Antibody Fv replacements against a Lachnospiraceae poly(A) polymerase

The target was a poly(A) polymerase from Lachnospiraceae, represented by a sequence that may be a single domain of the protein. Its site comprised a largely nonpolar helical surface, the adjoining strands and some polar loop residues.

Target sequence: MKLKDNLKGNIEIMEFLEAVKRCRGDVLFQTTEGDSLNLKSQLSEYIFLASALTNDIIQRGEIIIENPADLDYIEKFVD

Starting Fv: VH: QVQLQQPGAELVQPGTSVRLSCKASGYSFTTNVVHWVKQRPGQGLEWIGEIVVFSDTINYNEKFKTKATLTVDKSSSTAYMQLSSLTSEDSAVYYCTRMGEDERAFDYWGQGTLVTVSA VL: DIQMTQSPASLSASVGETVTITCRASGNIYSYLAWYQQKQGKSPQLLVYNGNNLADGVPSRFSGSESGTQYSLKINSLQPEDFGSYYCQHTYGVPFTFGSGTKLELK

The two are predicted to dock like this:
Amino acid sequence: MKLKDNLKGNIEIMEFLEAVKRCRGDVLFQTTEGDSLNLKSQLSEYIFLASALTNDIIQRGEIIIENPADLDYIEKFVD
Amino acid sequence: QVQLQQPGAELVQPGTSVRLSCKASGYSFTTNVVHWVKQRPGQGLEWIGEIVVFSDTINYNEKFKTKATLTVDKSSSTAYMQLSSLTSEDSAVYYCTRMGEDERAFDYWGQGTLVTVSA
Amino acid sequence: DIQMTQSPASLSASVGETVTITCRASGNIYSYLAWYQQKQGKSPQLLVYNGNNLADGVPSRFSGSESGTQYSLKINSLQPEDFGSYYCQHTYGVPFTFGSGTKLELK
């Protein structure tokens, strides 16, 4: 069963991305327009980091945690 | 199959502008990055800049910041680069390329557009 | 900005020889280093990413290595199709700077 959650507004992006690397399953960032980044890929990691530095990407979508047990690694970053 | 289609050549006059196109297919354009690269005849590769399509974030090599303007049309999966105030120094092949999905590198390249600025 | 110092600028070699091309980064690029091959009149093609990973379809006679900020591309037992230009590039971040290139010519 997947979990859907919002990122907190003032997270440390690099710390969050390192926590995602510890997850066993995929962690997706999905926008309201339906675009989806798998944050475990190197391309998506770069895109997320680059986007967070220049606009409000965090508020434009939600995190999908495909393995619910992975919430333990990233719970401090989500609402 | 990933493709980046560019027109083969543009012949332009000094002092004018040109807009180069790069039509992408075979991958998720909106969750990728388009890069542009310049190569003068017999010379090496110069990185011009990138557009992060997901967020419309644009980063330029400082050398090209006033020469190049990068845009995208998401509905047609097409990236554009406008070169302004053309001089003979702008005569070159211009490539569009993308960031690899599993490789942090440029894995597919367009065929390049040869821009010739006439005297 | 991180500069890539590539050497040699040109290299003459015979089929069957082994050659090495080097790039030095002016700062830490955390192994985000790519190598490209460009044959005359063609677009560059990715050979190596992340310092030592071969791209799909690249023959195993190519290999990448790293020591500190120095990165090397080694080509064992050169084949006729290996002659052309080679470029390194860091892919750590903006600006994505290329080395100046190495022209590998048949002796």
């Amino acid at each position: 069963m997947k979990l859907k959650d919002n990122l907190k507004g003032n997270i440390e992006i690099m710390e969050f991305l390192e926590a995602v690397k510890r997850c066993r399953g995929d962690v997706l960032f999905q926008t309201t327009e339906g675009d989806s980044l798998n944050l475990k890929s190197q391309l998506s990691e770069y895109i997320f980091l680059a986007s967070a530095l220049t606009n409000d990407i965090i508020q434009r979508g939600e995190i999908i945690i495909e393995n619910p047990a992975d919430l333990d690694y990233i719970e401090k970053f989500v609402d | 199959q990933v493709q980046l289609q560019q027109p083969g050549a543009e012949l332009v006059q000094p002092g004018t502008s040109v807009r180069l196109s790069c039509k992408a297919s075979g991958y998720s354009f909106t969750t990728n990055v388009v890069h542009w690269v310049k190569q003068r005849p017999g010379q090496g590769l110069e990185w011009i800049g990138e557009i992060v399509v997901f967020s419309d974030t644009i980063n330029y090599n400082e050398k090209f910041k006033t020469k190049a303007t990068l845009t995208v049309d998401k509905s047609s999966s097409t990236a554009y680069m406008q070169l302004s105030s053309l001089t003979s120094e702008d005569s070159a092949v211009y490539y569009c390329t993308r960031m690899g999905e599993d490789e942090r590198a440029f894995d597919y390249w367009g065929q390049g557009t040869l821009v010739t600025v006439s005297a | 900005d991180i500069q890539m110092t590539q050497s040699p600028a040109s290299l003459s070699a015979s089929v069957g020889e082994t050659v090495t091309i080097t790039c030095r980064a002016s700062g830490n690029i955390y192994s985000y280093l790519a190598w490209y091959q460009q044959k005359q009149g063609k677009s560059p093609q990715l050979l190596v990413y992340n310092g030592n990973n071969l791209a799909d379809g690249v023959p195993s006679r190519f290999s990448g290595s790293e020591s500190g900020t120095q990165y090397s591309l080694k080509i064992n037992s050169l084949q006729p199709e290996d002659f052309g230009s080679y470029y390194c590039q860091h892919t750590y971040g903006v600006p994505f700077t290329f080395g100046s290139g190495t022209k590998l010519e048949l002796k």

All structures and outcomes here came from computation, so expected changes in affinity were predictions, not measurements. Numbering runs sequentially along each chain rather than following an antibody scheme. Antibody residues carry VH or VL, and all others belong to the target.

In the starting model, VH V33, VH E50, VH M99, VH R104 and VL F96 surrounded Y46 on the target's helical face. VH F54 lay between strand and helix residues, while VH S55 and VH T57 reached the stretch from S51 to N55. Each step was built on and compared with the reference, the best design up to that point.

Step 1. VH S55I+T57Y, both in CDR-H2, was expected to reduce affinity. VH S55 had packed against and hydrogen-bonded to S51, with a backbone hydrogen bond to N55, and VH T57 had bonded to T54 and N55. The isoleucine instead leaned on target I57, and the tyrosine only grazed A50. Losing these polar contacts for little new packing probably explained the result, though neither replacement was tested alone.

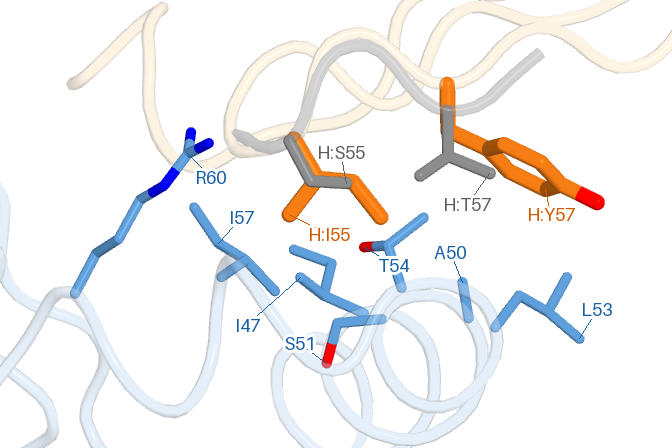
VH S55I+T57Y near target A50, S51, T54 and I57, with old side chains gray, new ones orange and target residues blue. In every panel, a dashed line is a polar contact in that particular model; only those that persist from model to model count as bonds in the text.

Step 2. With VH V33F+V52Y+M99V, one replacement in each heavy-chain CDR, affinity was expected to fall sharply. The original side chains had together covered L43, Y46 and I47. The variant could not be placed reliably on the target, so its contacts were unknown. Aromatic rings may have been too bulky for the spaces the valines filled, and a valine at VH 99 may have lacked methionine's reach.

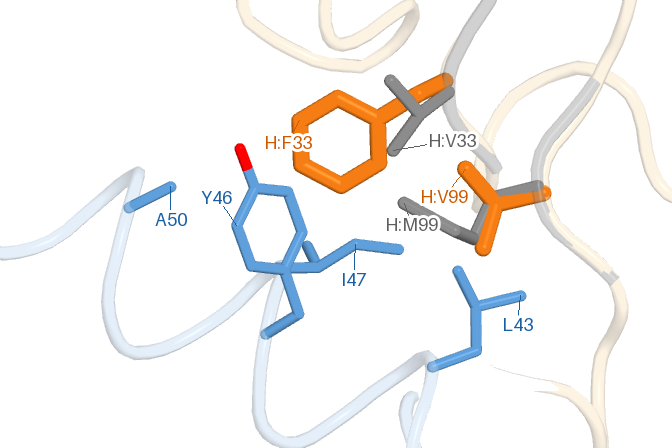
VH V33F and VH M99V, overlaid on the earlier design's pose, with target L43, Y46, I47 and A50.

Step 3. VH V52I+D102L together with VL Y30N was expected to enhance affinity. In CDR-H2, VH I52 kept the valine's packing on I47 while adding a little nonpolar bulk. VH L102 in CDR-H3 brushed Q42, where the aspartate had made no steady contact, and VL 30 in CDR-L1 had no lasting contact before or after. A snugger fit at I47 was plausible, but the gain could not be assigned to any one replacement. All three entered the reference.

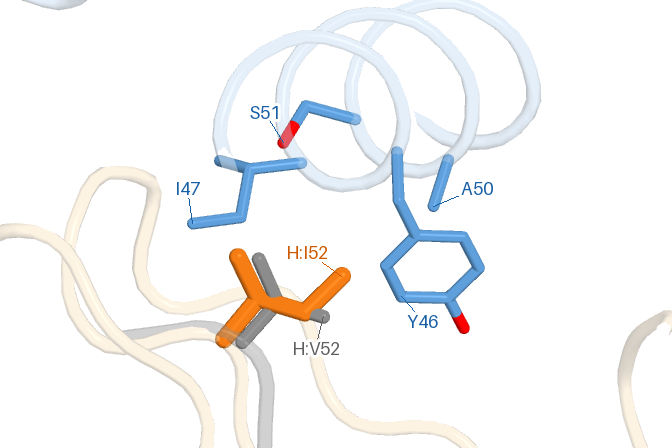
VH V52I beside target Y46, I47, A50 and S51.

Step 4. The single CDR-H3 replacement VH R104G was expected to enhance affinity. The arginine had packed on Y46, whereas glycine barely reached Q42. Nearby, VH E101 gave up packing on L43 and formed backbone-to-backbone hydrogen bonds with Q42 and L43. Removing the long side chain, or adding glycine's flexibility, apparently let the loop settle against the target's main chain. VH G104 was carried forward.

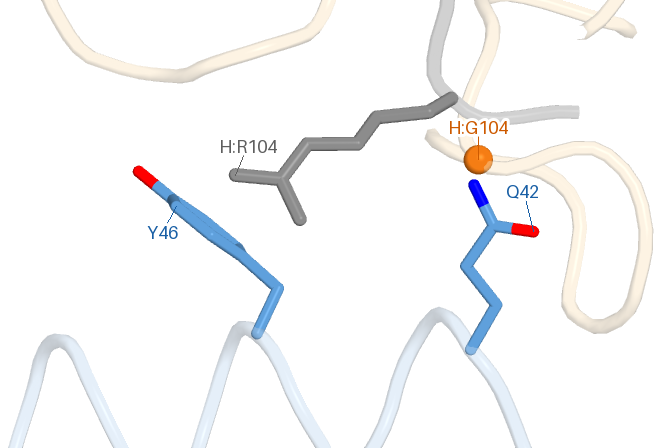
VH R104G with target Q42 and Y46.

Step 5. Enhanced affinity was expected from VH T57I+L102D. The threonine had packed on T54 and hydrogen-bonded to it; isoleucine dropped that bond but packed on both S51 and T54. VH 102 returned to its starting aspartate and only skimmed S41 and Q42. Wider packing at VH 57 may have outweighed the lost bond, although a polar residue at the lightly engaged VH 102 could also have helped. This design became the reference.

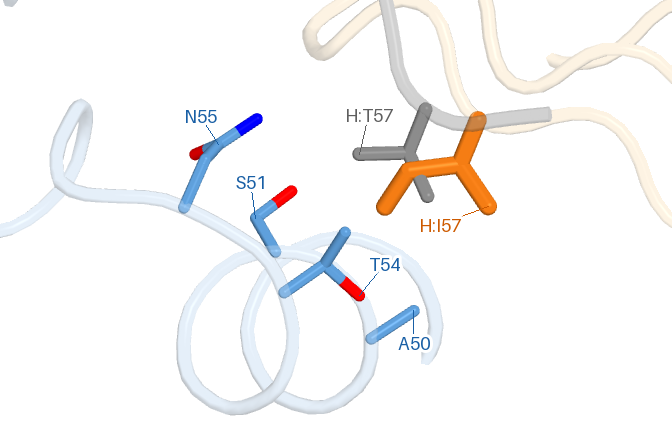
VH T57I among target A50, S51, T54 and N55.

Step 6. Combining VH E101F with VL V94L+F96M was expected to reduce affinity. VH F101 preserved the backbone bonds to Q42 and L43 but lost the glutamate's packing on S41. In CDR-L3, VL 94 remained marginal to Y46, and VL M96 packed on it as the phenylalanine had. A flexible methionine may have supported the tyrosine less well than an aromatic ring, but these modest contact changes did not identify the cause.

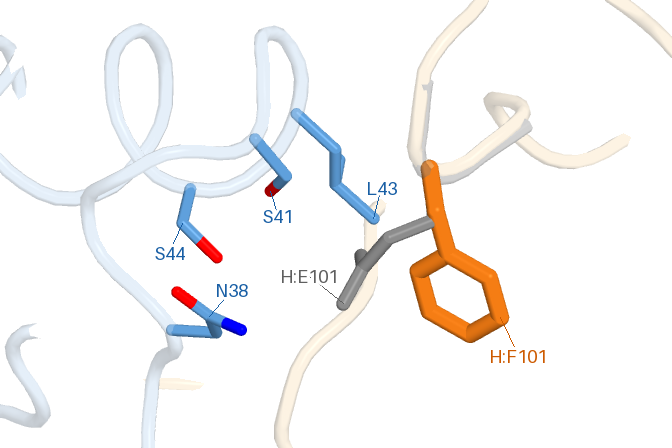
VH E101F near target N38, S41, L43 and S44.

Step 7. VH E50M+E101V was expected to reduce affinity greatly. VH M50 in CDR-H2 still packed on Y46 but lacked the glutamate's hydrogen bond to it, and VH V33 and VH M99 lost their packing on that tyrosine. VH V101 kept the backbone bond to L43 while losing the one to Q42 and the packing on S41. The carboxylate of VH E50 may have helped align the whole cluster around Y46, though the loosened CDR-H3 could have shared the blame.

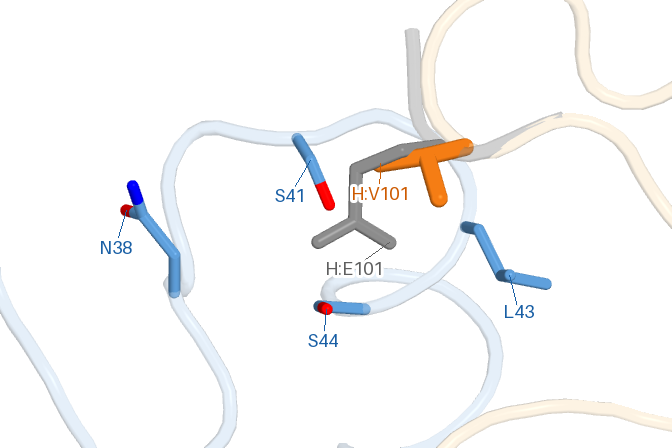
VH E101V near target N38, S41, L43 and S44.

Step 8. On its own, VH F54S was expected to reduce affinity. The CDR-H2 phenylalanine had packed on target F29, T31, D35, L37, I47 and I57, bridging the strands and the helical surface. Serine made only glancing contact with E33, D35 and I47. The small polar side chain most likely left this mainly hydrophobic patch unfilled.

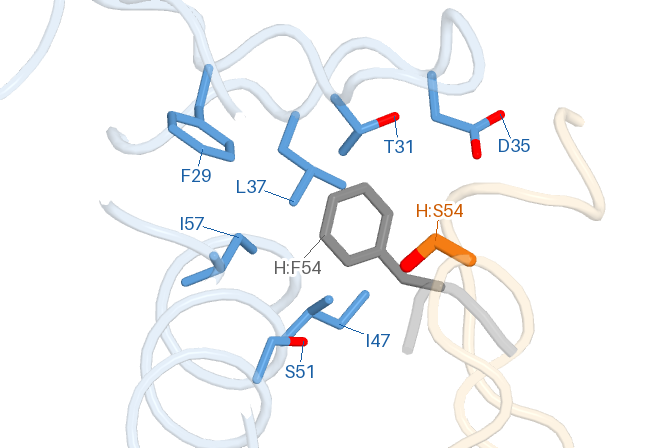
VH F54S with target F29, T31, D35, L37, I47, S51 and I57.

Step 9. Lower affinity was expected for VH I57V+G104R with VL G51A. The shorter VH V57 held T54 but no longer packed on S51. The restored VH R104 packed on Q42 and Y46, yet VH M99 lost Y46 and VH E101 lost its backbone bond to Q42. VL 51 in CDR-L2 made no steady contact in either form. In line with step 4, the arginine seemed to displace useful contacts, although the valine may also have contributed.

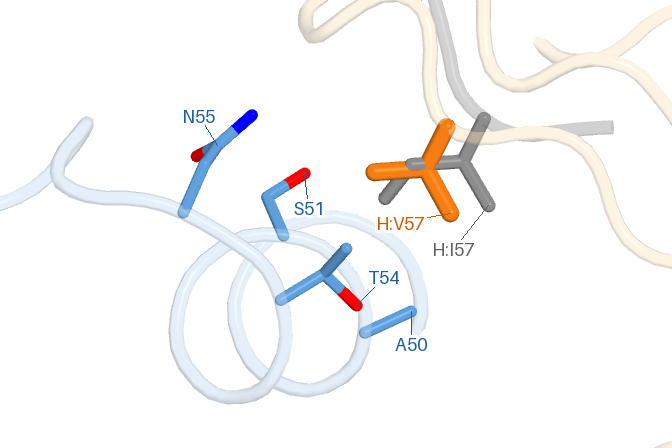
VH I57V among target A50, S51, T54 and N55.

Step 10. VH I57T+G104R with VL F96L was expected to reduce affinity. VH T57 packed on S51 and bonded to N55 but left T54, while VH R104 and VL L96 both packed on Y46. Elsewhere, VH H35 gained packing on Y46, VH I52 reached A50 and VH D56 formed a salt bridge with R60. Against this, VH V33 lost Y46 and VL N50 lost its hydrogen bond to Q42. The new contacts did not appear to compensate, and the arginine was again a suspect, though not isolated.

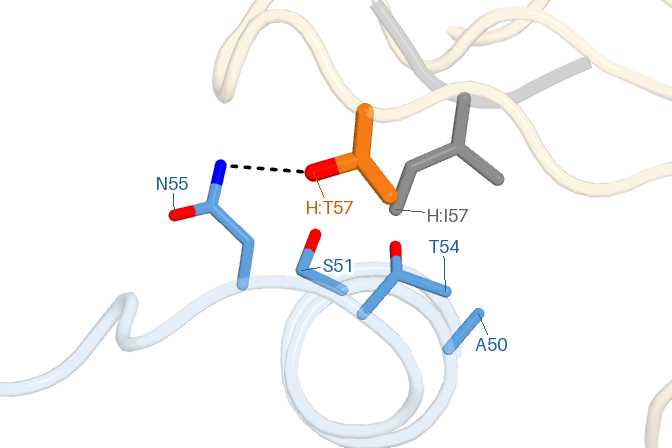
VH I57T among target A50, S51, T54 and N55.

Step 11. VH T30R+F54Y+I57T was expected to leave affinity about the same. In CDR-H1, VH R30 packed on E33 and D35 in place of the threonine's hydrogen bond to D35, which now bonded to VH S28. VH Y54 kept target F29, T31 and I57, added R60 and bonded to the target I57 backbone, but gave up D35, L37 and I47. VH T57 kept S51 and traded T54 for a bond to the A52 backbone. VH I52 also gained A50, while VH V33 lost I47. Gains and losses seemed to balance, and the reference stayed unchanged.

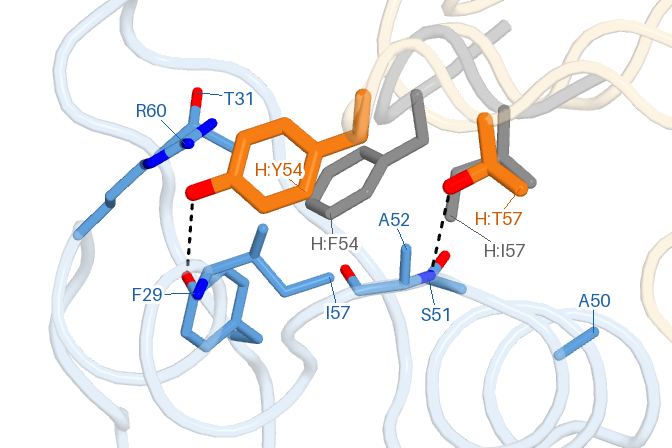
VH F54Y and VH I57T with target F29, T31, A50, S51, A52, I57 and R60.

Step 12. A reduction in affinity was expected with VH V33L+F54I+N59D. VH L33 retained Y46 but lost I47, and VH I54 covered target T31, D35 and L37 without reaching F29, I47 or I57. VH D59 lost the asparagine's faint contact with Y46, and VH M99 also stopped packing there. The result suggested that shape mattered as well as hydrophobicity, since both nonpolar replacements covered less of the site.

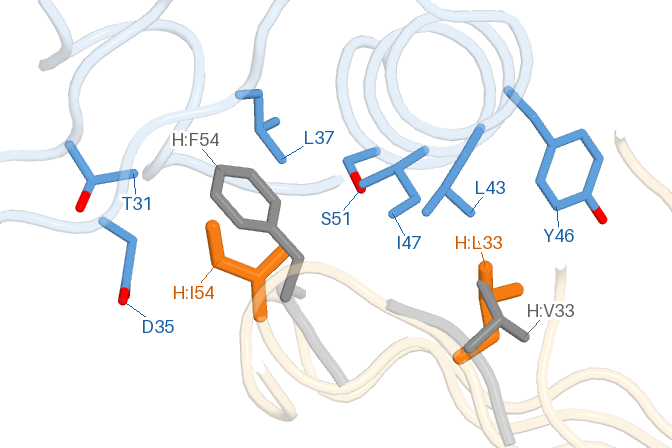
VH F54I and VH V33L with target T31, D35, L37, L43, Y46, I47 and S51.

Step 13. VH F54S paired with VL Y32L was expected to reduce affinity. As in step 8, serine replaced the ring's broad packing with slight contacts to E33, D35 and I47. In CDR-L1, the leucine scarcely met Q42, on which the tyrosine had packed. A new salt bridge between VH K74 and E33 did not rescue the design. Because VH F54S was unfavorable alone, the cost of VL Y32L remained uncertain.

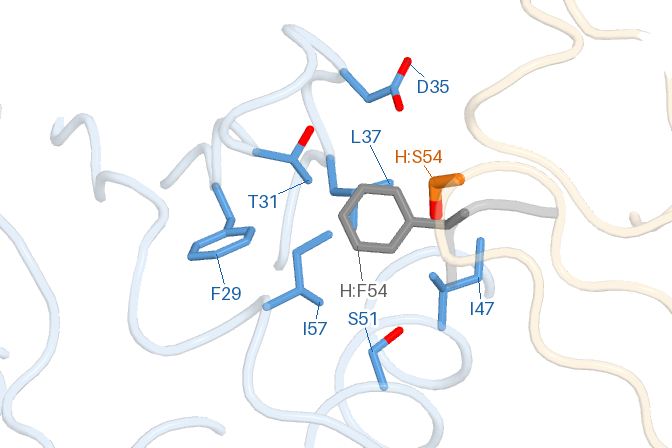
VH F54S with target F29, T31, D35, L37, I47, S51 and I57.

Step 14. Affinity was expected to drop with VH G100F alone. Glycine and phenylalanine both barely met L43, so the ring added no real packing. Meanwhile, Q42 lost its hydrogen bonds to the VH E101 backbone and to VL N50. The effect was probably indirect, with CDR-H3 needing glycine's small size or backbone freedom to hold its position.

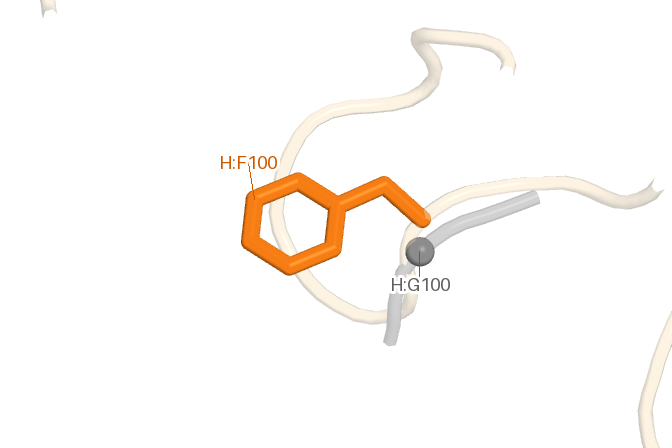
Close-up of VH G100F, with no target residue near enough to be drawn.

Step 15. A large reduction in affinity was expected from VH I52P+S55R. In the reference, VH I52 packed on Y46 and I47, and VH S55 bonded to S51 and N55. No dependable binding arrangement emerged for the variant. Proline may have distorted CDR-H2, or arginine may have crowded the serine's space, but there were no contacts to test either idea.

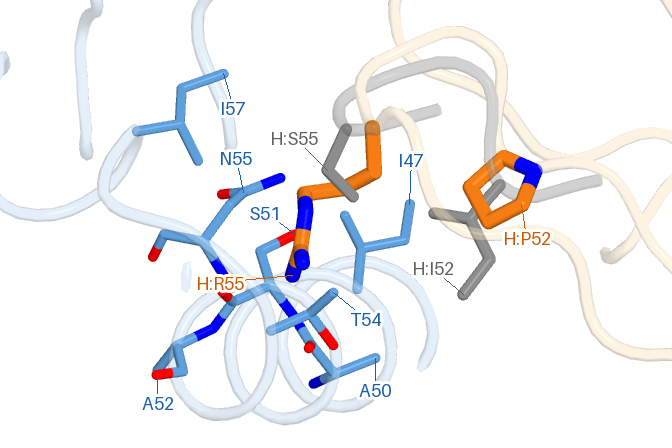
VH I52P+S55R, overlaid on the earlier design's pose, with target I47, A50, S51, A52, T54, N55 and I57.

Step 16. VH F54L+G100R+E101Q was expected to reduce affinity. VH L54 preserved most of the ring's contacts but missed F29, and VH R100 stayed marginal to L43. VH Q101 hydrogen-bonded to S41 and kept the backbone bond to L43, but lost the one to Q42. VL N50 also lost Q42, and both VH M99 and VL F96 stopped packing on Y46. The losses at Q42 echoed step 14 and suggested another displaced CDR-H3, though the three effects could not be separated.

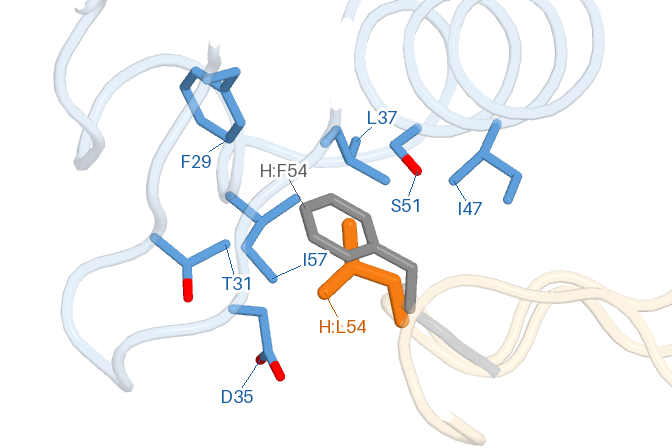
VH F54L with target F29, T31, D35, L37, I47, S51 and I57.

The best design overall was the reference from step 5, carrying VH V52I+T57I+R104G and VL Y30N. It was expected to enhance affinity greatly over the starting Fv, and its modelled interface was moderately confident.

Final Fv: VH: QVQLQQPGAELVQPGTSVRLSCKASGYSFTTNVVHWVKQRPGQGLEWIGEIIVFSDIINYNEKFKTKATLTVDKSSSTAYMQLSSLTSEDSAVYYCTRMGEDEGAFDYWGQGTLVTVSA VL: DIQMTQSPASLSASVGETVTITCRASGNINSYLAWYQQKQGKSPQLLVYNGNNLADGVPSRFSGSESGTQYSLKINSLQPEDFGSYYCQHTYGVPFTFGSGTKLELK

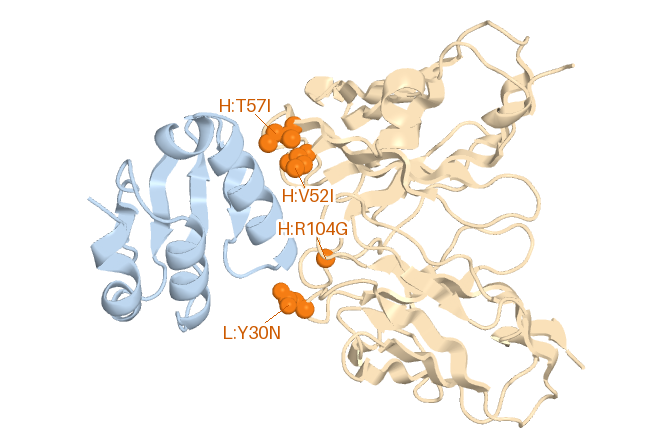
The final complex, with the target pale blue, the Fv pale orange and side chains that differ from the start as orange spheres.

The predictions favored a close-fitting surround for Y46 and I47, formed by VH V33, VH I52, VH M99 and VL F96, with VH E50 hydrogen-bonding to the tyrosine. They favored an aromatic ring at VH 54 over the patch around target F29, L37 and I57: phenylalanine, or possibly tyrosine, which was tolerated in one combination. Along S51 to N55, the preferred pairing was a small polar VH S55 with a nonpolar VH I57, although the evidence for each came from combined replacements.

At Q42 and L43, the models preferred glycines at VH 100 and VH 104, which apparently let the VH E101 backbone meet the target's, with VL Y32 and VL N50 also engaging Q42. Their clearest warnings, from single replacements, were against serine at VH 54, phenylalanine at VH 100 and arginine at VH 104. The largest predicted losses came from combinations that put aromatic bulk at VH 33 and VH 52, removed the VH E50 carboxylate, or brought proline and arginine into CDR-H2.